# Fitting a nanobody to the helical face of HPr

How do you grip a surface made largely of short or greasy side chains? That is the problem posed by HPr, the phosphocarrier protein of Bacillota. At this site, helices present alanine, valine, isoleucine and methionine, which offer little for hydrogen bonding, with polar residues around the edge.

The target sequence is MTQRTVTIKTSLDARQAAYFVQTASKFNSEIQVSVEDKKINAKSIMGTIALNMKEGQTATIFADGADEALAVEELAAVLC

The starting binder, a 121-residue nanobody, is QVQLQESGGGLVQAGGSLRLSCTYSGQIDEASILGWFRQAPGKERETVATILVGYPLSQYADAVKGRFTISRDNAKDTVYLEMNSLKPEDTAVYYCASLRAEGGEFEPSNWGQGTQVTVSS

Backbone model:
């Protein structure tokens, strides 16, 4: 299990949230994102939108699987 | 404001198929999610399938994956739910709704009236 914390660069609109979800879905790892004590499945569009990621917030990405390190790196790059 | 009307429900035998239609009008933007939801007697309304307006992304509840397909026809302002391999547990009133994709909460601005799907064994 690997995790990485980032500061969100730009608030996620629907298109960016979909891109984040599609990026997460390329990986076999189980992936979660936490913002302000709310934790959701990064592969869920409804969960990701409900997280309400906004510019300046801190997000923590958790990945658990064979590709966990790459998953965290790529998803962090989407957010920052 | 978005207005939605569902159609296509009915009685079908287990293993059968139905296609639900939802015609929508009003302002739909790139931040909108269109979706199918269902409510069985005595249960809470649950998400069945969603499709994002601004990006080609569809997602499904685990119980319907591989059996149901959500799609849109923008020329007709219609969202569909293709339901195959139907089971008695799929029996419910099916609702179409739009939700805003921004703002952190799902805010169904409007629900349709619902269409009954009954699956007999």
């Amino acid at each position: 299990m690997t995790q990485r914390t980032v500061t969100i660069k730009t608030s996620l609109d629907a298109r960016q949230a979909a891109y984040f979800v599609q990026t997460a879905s390329k990986f076999n790892s189980e992936i979660q994102v936490s913002v302000e004590d709310k934790k959701i499945n990064a592969k869920s569009i409804m969960g990701t939108i409900a997280l309400n990621m906004k510019e300046g917030q801190t997000a923590t990405i958790f990945a658990d699987g064979a590709d966990e390190a790459l998953a965290v790196e790529e998803l962090a790059a989407v957010l920052c | 404001q978005v207005q939605l009307q569902e159609s296509g429900g009915g009685l079908v035998q287990a293993g059968g198929s139905l296609r639900l239609s939802c015609t929508y009008s009003g302002q739909i933007d790139e931040a909108s999610i269109l979706g199918w939801f269902r409510q069985a007697p005595g249960k809470e309304r649950e998400t069945v399938a969603t499709i994002l307006v601004g990006y080609p992304l569809s997602q499904y509840a685990d119980a319907v994956k591989g059996r149901f397909t959500i799609s849109r026809d923008n020329a007709k302002d219609t969202v569909y739910l293709e339901m195959n391999s139907l089971k008695p547990e799929d029996t419910a009133v099916y609702y179409c709704a739009s939700l805003r994709a921004e703002g952190g909460e799902f805010e169904p601005s409007n629900w349709g009236q619902g269409t009954q799907v009954t699956v007999s064994s």

Every structure and binding outcome here comes from computation, not experiment. Numbering runs sequentially along each chain, with no antibody scheme. Each step makes two replacements in the running best.

## CDR2 and CDR3 against the helices

Is I28L/A101L deleterious to binding? Prediction: no, it is advantageous, and both replacements carry forward. Position 28 in CDR1 makes no steady contact before or after. In CDR3, A101 lies against target A14 and I49, whereas the larger L101 meets A50. The pose shifts: binder I33 gains target M46, L57 gains Q22 and F106 gains I49, while binder T50 loses M46. The benefit may come from this broader reseating.

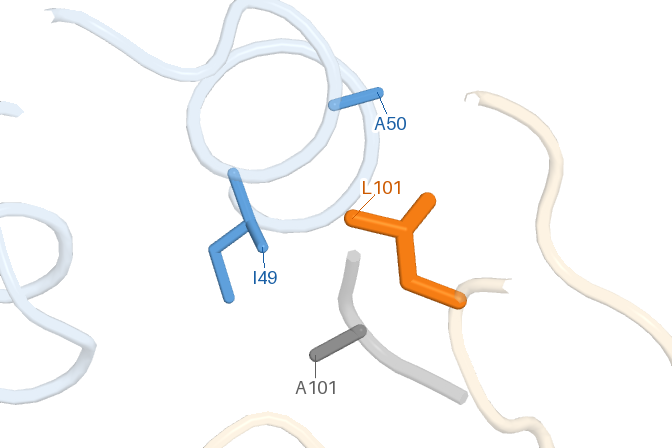
A101L near target I49 and A50, with the old binder overlaid on the new pose, the old side chain gray, the new one orange and target residues blue. Dashes in these pictures mark polar contacts in a single prediction; the description keeps to bonds found in a majority of the models.

How is binding affected by L57G/G104V? Prediction: very negatively, with no reliable pose. L57 in CDR2 covers target A18, V21, Q22 and I45, and glycine has no side chain to fill that space. G104 in CDR3 only grazes target K38 and A50, but valine could also restrict its loop.

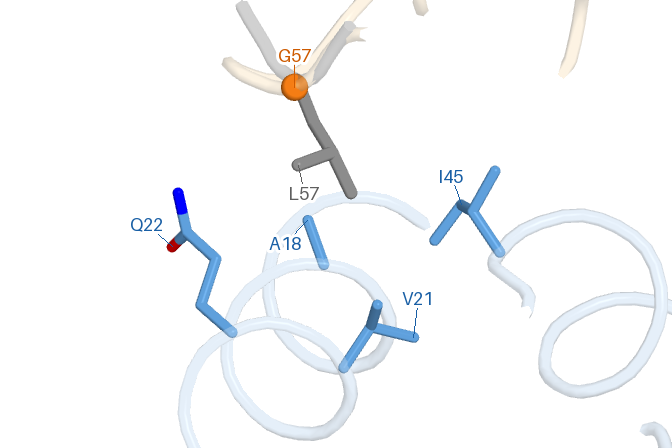
L57G overlaid on the earlier pose, near target A18, V21, Q22 and I45.

Does L52K/L101Y improve binding? Prediction: no, it is a large regression, and the placement becomes uncertain. L52 in CDR2 nestles against target A14, I45 and I49, none of which can compensate a lysine's charge. Tyrosine also brings a broad ring to where L101 meets target A50.

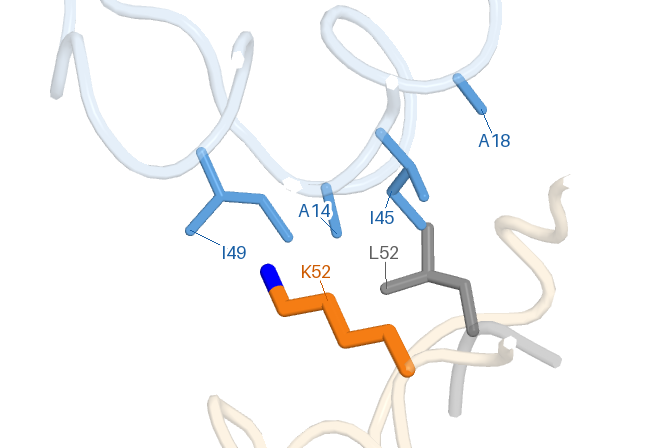
L52K beside target A14, A18, I45 and I49.

Does Q59L/G104A tighten or loosen the modelled complex? Prediction: it loosens it greatly, leaving no dependable pose. Q59 in CDR2 hydrogen-bonds to the backbone of target K43 and I45, and also rests on I45. Leucine cannot make those bonds, a plausible cause, although the methyl added at binder 104 may contribute.

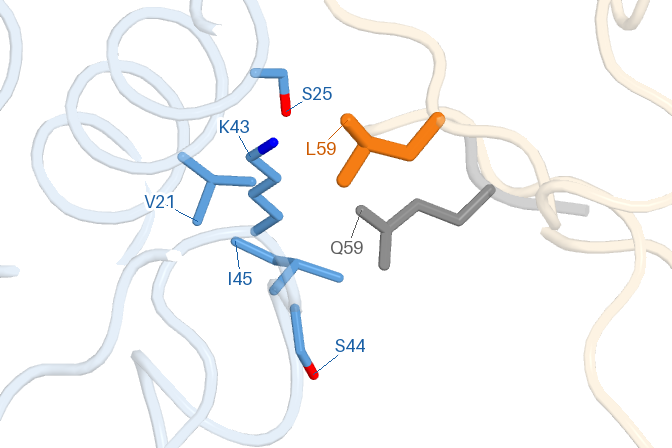
Q59L beside target K43, S44 and I45.

## Around the target's methionine and the CDR3 edge

Would I33K/L99F be a gain or a loss for binding? Prediction: a heavy loss, with no settled pose. I33 in CDR1 sits against target M46, which L99 in CDR3 just brushes. Putting a charge and a bulky ring beside that nonpolar side chain probably suits it poorly.

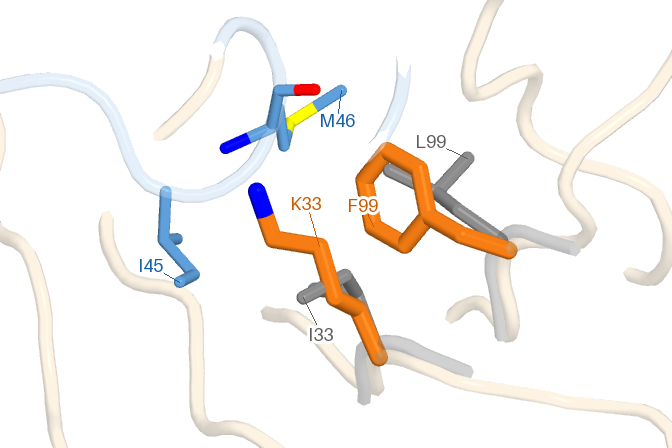
I33K/L99F overlaid on the earlier pose, near target I45 and M46.

Is L101I/G104L deleterious to binding? Prediction: yes, severely, and no convincing pose emerges. Isoleucine keeps leucine's greasy character beside target A50 but branches closer to the backbone. Meanwhile, binder 104 gains bulk near target K38. Either could disturb the shape of CDR3.

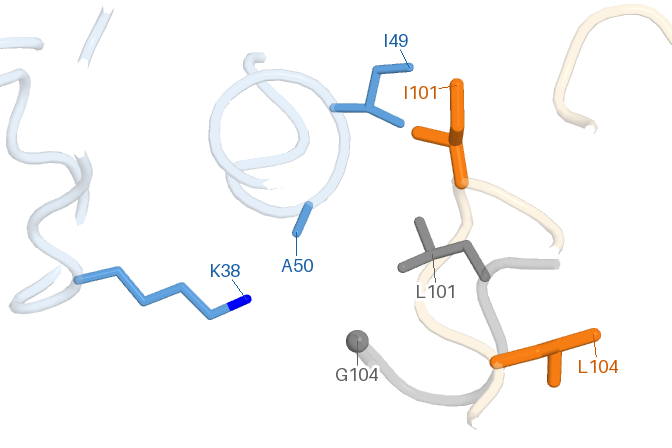
L101I/G104L overlaid on the earlier pose, near target K38, I49 and A50.

What does L99I/G104Y do to binding? Prediction: it harms it badly, and the pose is unresolved. Both original residues barely reach the target, L99 at M46 and G104 at K38 and A50. Such faint contacts do not explain so large a drop.

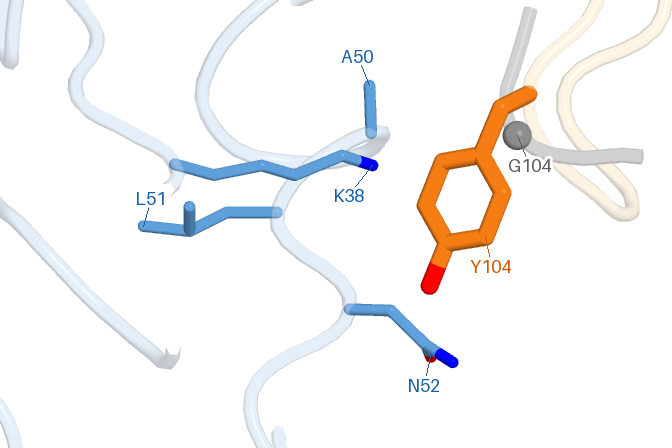
G104Y overlaid on the earlier pose, near target K38, A50, L51 and N52.

## The aromatic contacts and their neighbours

Is Y55R/F106Y an improvement in binding? Prediction: no, a major regression, without a trustworthy pose. Y55 in CDR2 leans on target R15 and A18, so arginine could bring two positive charges together. F106 in CDR3 covers target M46 and I49, whose side chains offer no good partner for tyrosine's hydroxyl.

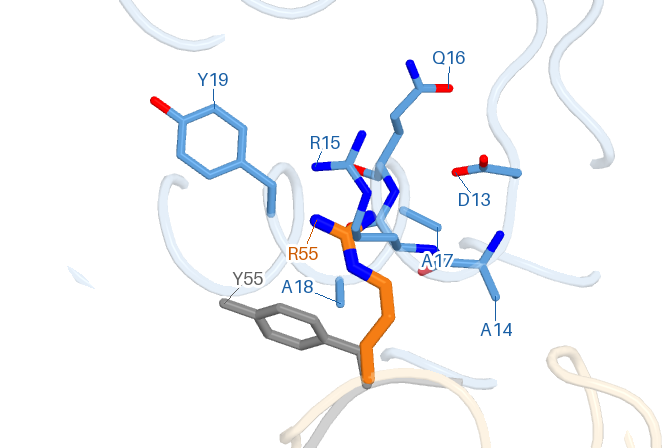
Y55R overlaid on the earlier pose, near target R15, A18 and their neighbours.

In the model, does L57H/G104E tighten or loosen the complex? Prediction: it loosens it sharply, and the binder finds no clear seat. Glutamate might look like a partner for target K38, but there is no pose to support that pairing. Histidine puts a polar ring on the mostly nonpolar patch that L57 covers.

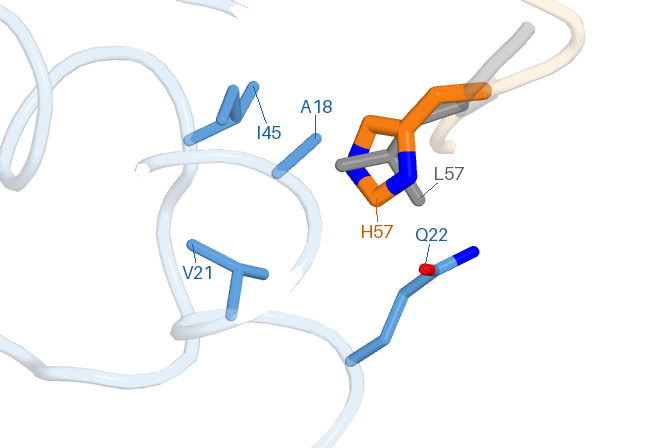
L57H overlaid on the earlier pose, near target A18, V21, Q22 and I45.

Would binding gain or lose from A31F/I33V? Prediction: it gains, and this becomes the running best. A31 in CDR1 hardly reaches target A14 and I49, whereas F31 presses against both, and D13 too. The smaller V33 keeps its contact with target M46, and binder E30 now meets target A14. Filling spare room with a ring is the likely benefit, though neither replacement is tried alone.

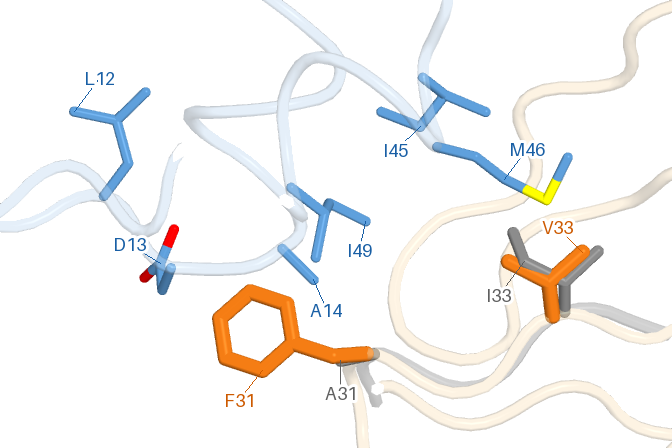
A31F/I33V beside target D13, A14, M46 and I49.

Is Y55L/L57F deleterious to binding? Prediction: yes, strongly, with no reliable placement. The pair removes a ring from beside target R15 and A18 and adds one over V21, Q22 and I45. Both side chains are hydrophobic, so shape may be the difficulty.

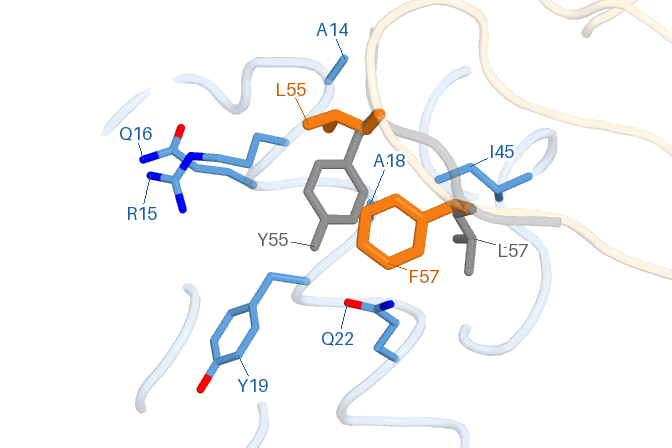
Y55L/L57F overlaid on the earlier pose, near target R15, A18, Q22 and I45.

How does binding respond to L57F/L101G? Prediction: very negatively, again without a firm pose. F57 fares poorly even with Y55 retained, suggesting that a flat ring fits leucine's patch badly. However, glycine also removes the binder side chain that meets target A50, so the blame stays uncertain.

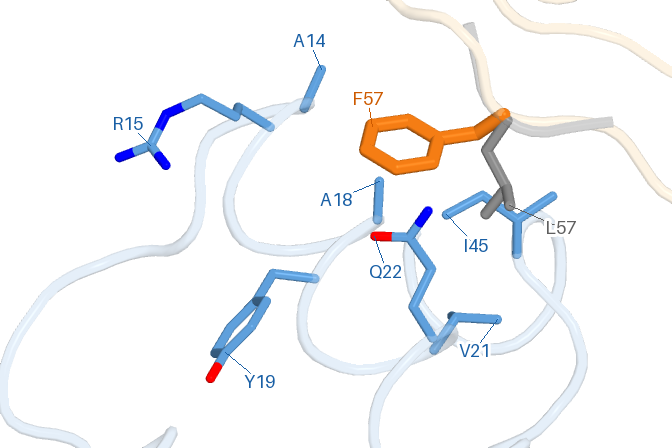
L57F overlaid on the earlier pose, near target A18, V21, Q22 and I45.

Does G54T/L101I represent an improvement in binding? Prediction: no, a steep regression, and the pose is undetermined. G54 in CDR2 skims target A14, and threonine may crowd that spot or strain the loop. Isoleucine at binder 101, beside target A50, is again a suspect, but is never isolated.

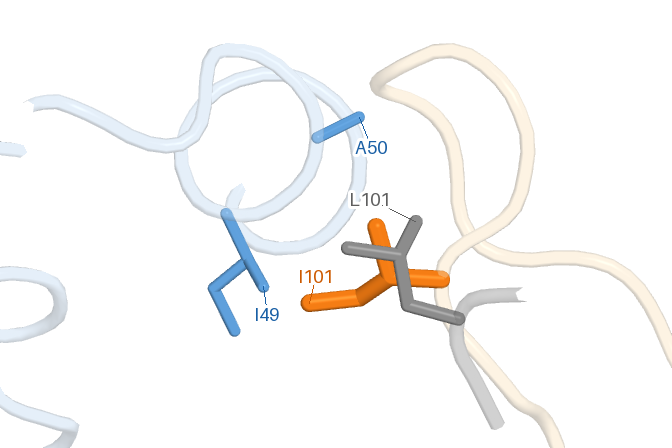
L101I overlaid on the earlier pose, near target I49 and A50.

Does S32T/F106M tighten or loosen the computed complex? Prediction: it tightens it, and both replacements are kept. Neither serine nor threonine at CDR1 position 32 steadily touches the target. M106 meets target M46 and I49 as F106 does, and its flexibility may let the interface settle. Binder E30 gains a hydrogen bond to the target A14 backbone, T50 regains target M46 and L101 reaches target N52, while binder L52 loses I49.

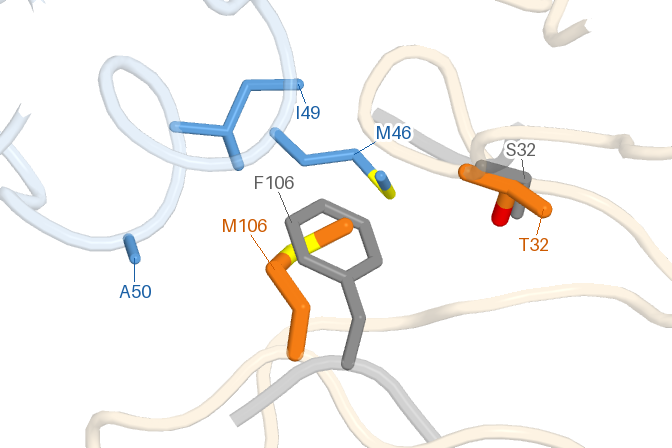
S32T/F106M, with target M46, I49 and A50.

## The helix patch under CDR2

Would L57Y/L99V be a gain or a loss for binding? Prediction: a large loss, with no credible pose. Tyrosine is another ring on the patch around target V21 and I45. Binder L99 now rests against target M46, and the shorter valine may fall short of it.

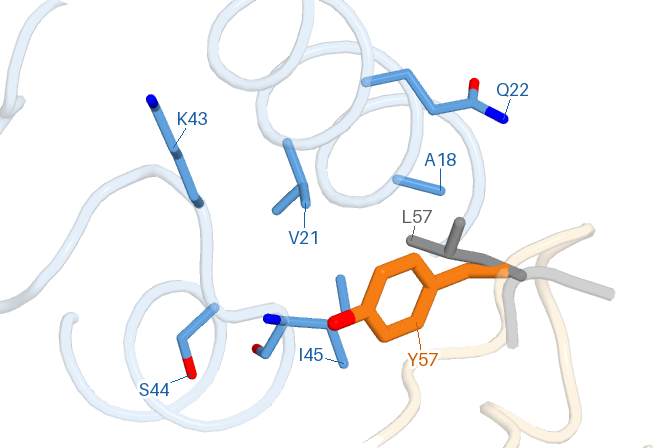
L57Y overlaid on the earlier pose, near target A18, V21, Q22 and I45.

Is L57M/G104L deleterious to binding? Prediction: yes, very, although there is a pose to inspect. M57 keeps target A18, V21 and I45 but loses Q22. Binder G104 by now has a backbone hydrogen bond to target K38, and L104 preserves it. Elsewhere, binder E30 loses its bond to target A14 and M106 loses M46, suggesting that the disturbance spreads across the interface.

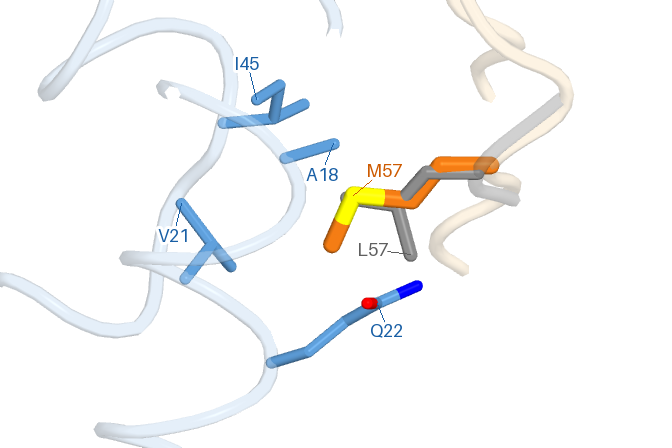
L57M beside target A18, V21, Q22 and I45.

How is binding affected by V33M/Y55Q? Prediction: very negatively, with no well-defined pose. Methionine is longer than the valine touching target M46 and may crowd it. Glutamine gives up the broad ring that lies on target R15 and A18.

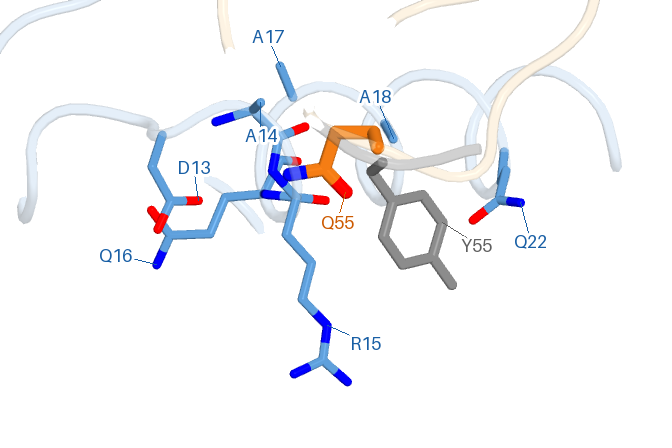
Y55Q overlaid on the earlier pose, near target R15, A18 and Q22.

## What the HPr surface asks for

The best design carries I28L/A31F/S32T/I33V/A101L/F106M. It is predicted to bind far better than the start, with a confidently modelled interface.

Its sequence is QVQLQESGGGLVQAGGSLRLSCTYSGQLDEFTVLGWFRQAPGKERETVATILVGYPLSQYADAVKGRFTISRDNAKDTVYLEMNSLKPEDTAVYYCASLRLEGGEMEPSNWGQGTQVTVSS

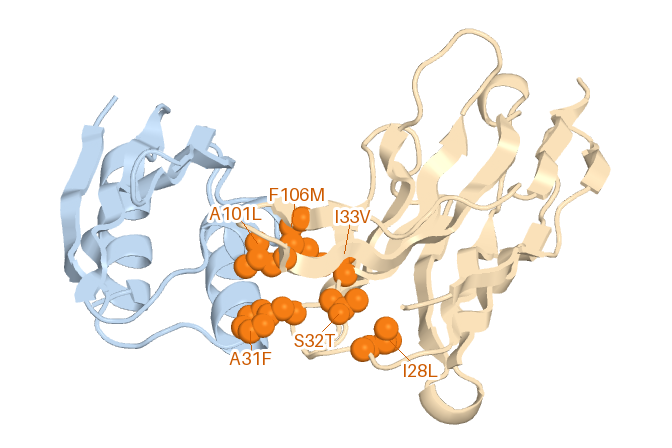
The whole final complex, with the target pale blue, the binder pale orange and side chains that differ from the start as orange spheres.

Because replacements come in pairs, the lessons for single positions are inferences. The predictions favor close nonpolar packing. In CDR2, that means L52 on target A14 and I45, Y55 on R15 and A18, and L57 across A18, V21, Q22 and I45. They also favor a ring at binder 31, over target D13, A14 and I49. Target M46 is surrounded by the modestly sized binder residues V33, T50, L99 and M106, with L101 nearby on target N52.

The hydrogen bonds each involve backbone: binder Q59 to target K43 and I45, E30 to target A14, and G104 to target K38. E30 also sits near the like-charged target D13, a possible liability that remains untested.

The predictions argue against lysine at binder 33 or 52, arginine facing target R15, and giving up the polar side chain at 59. Every variant that replaces Y55, L57 or G104 is computed to bind far worse, so keep the tyrosine, the leucine and the glycine. Even extra hydrophobic bulk seems welcome only where the surface leaves room for it.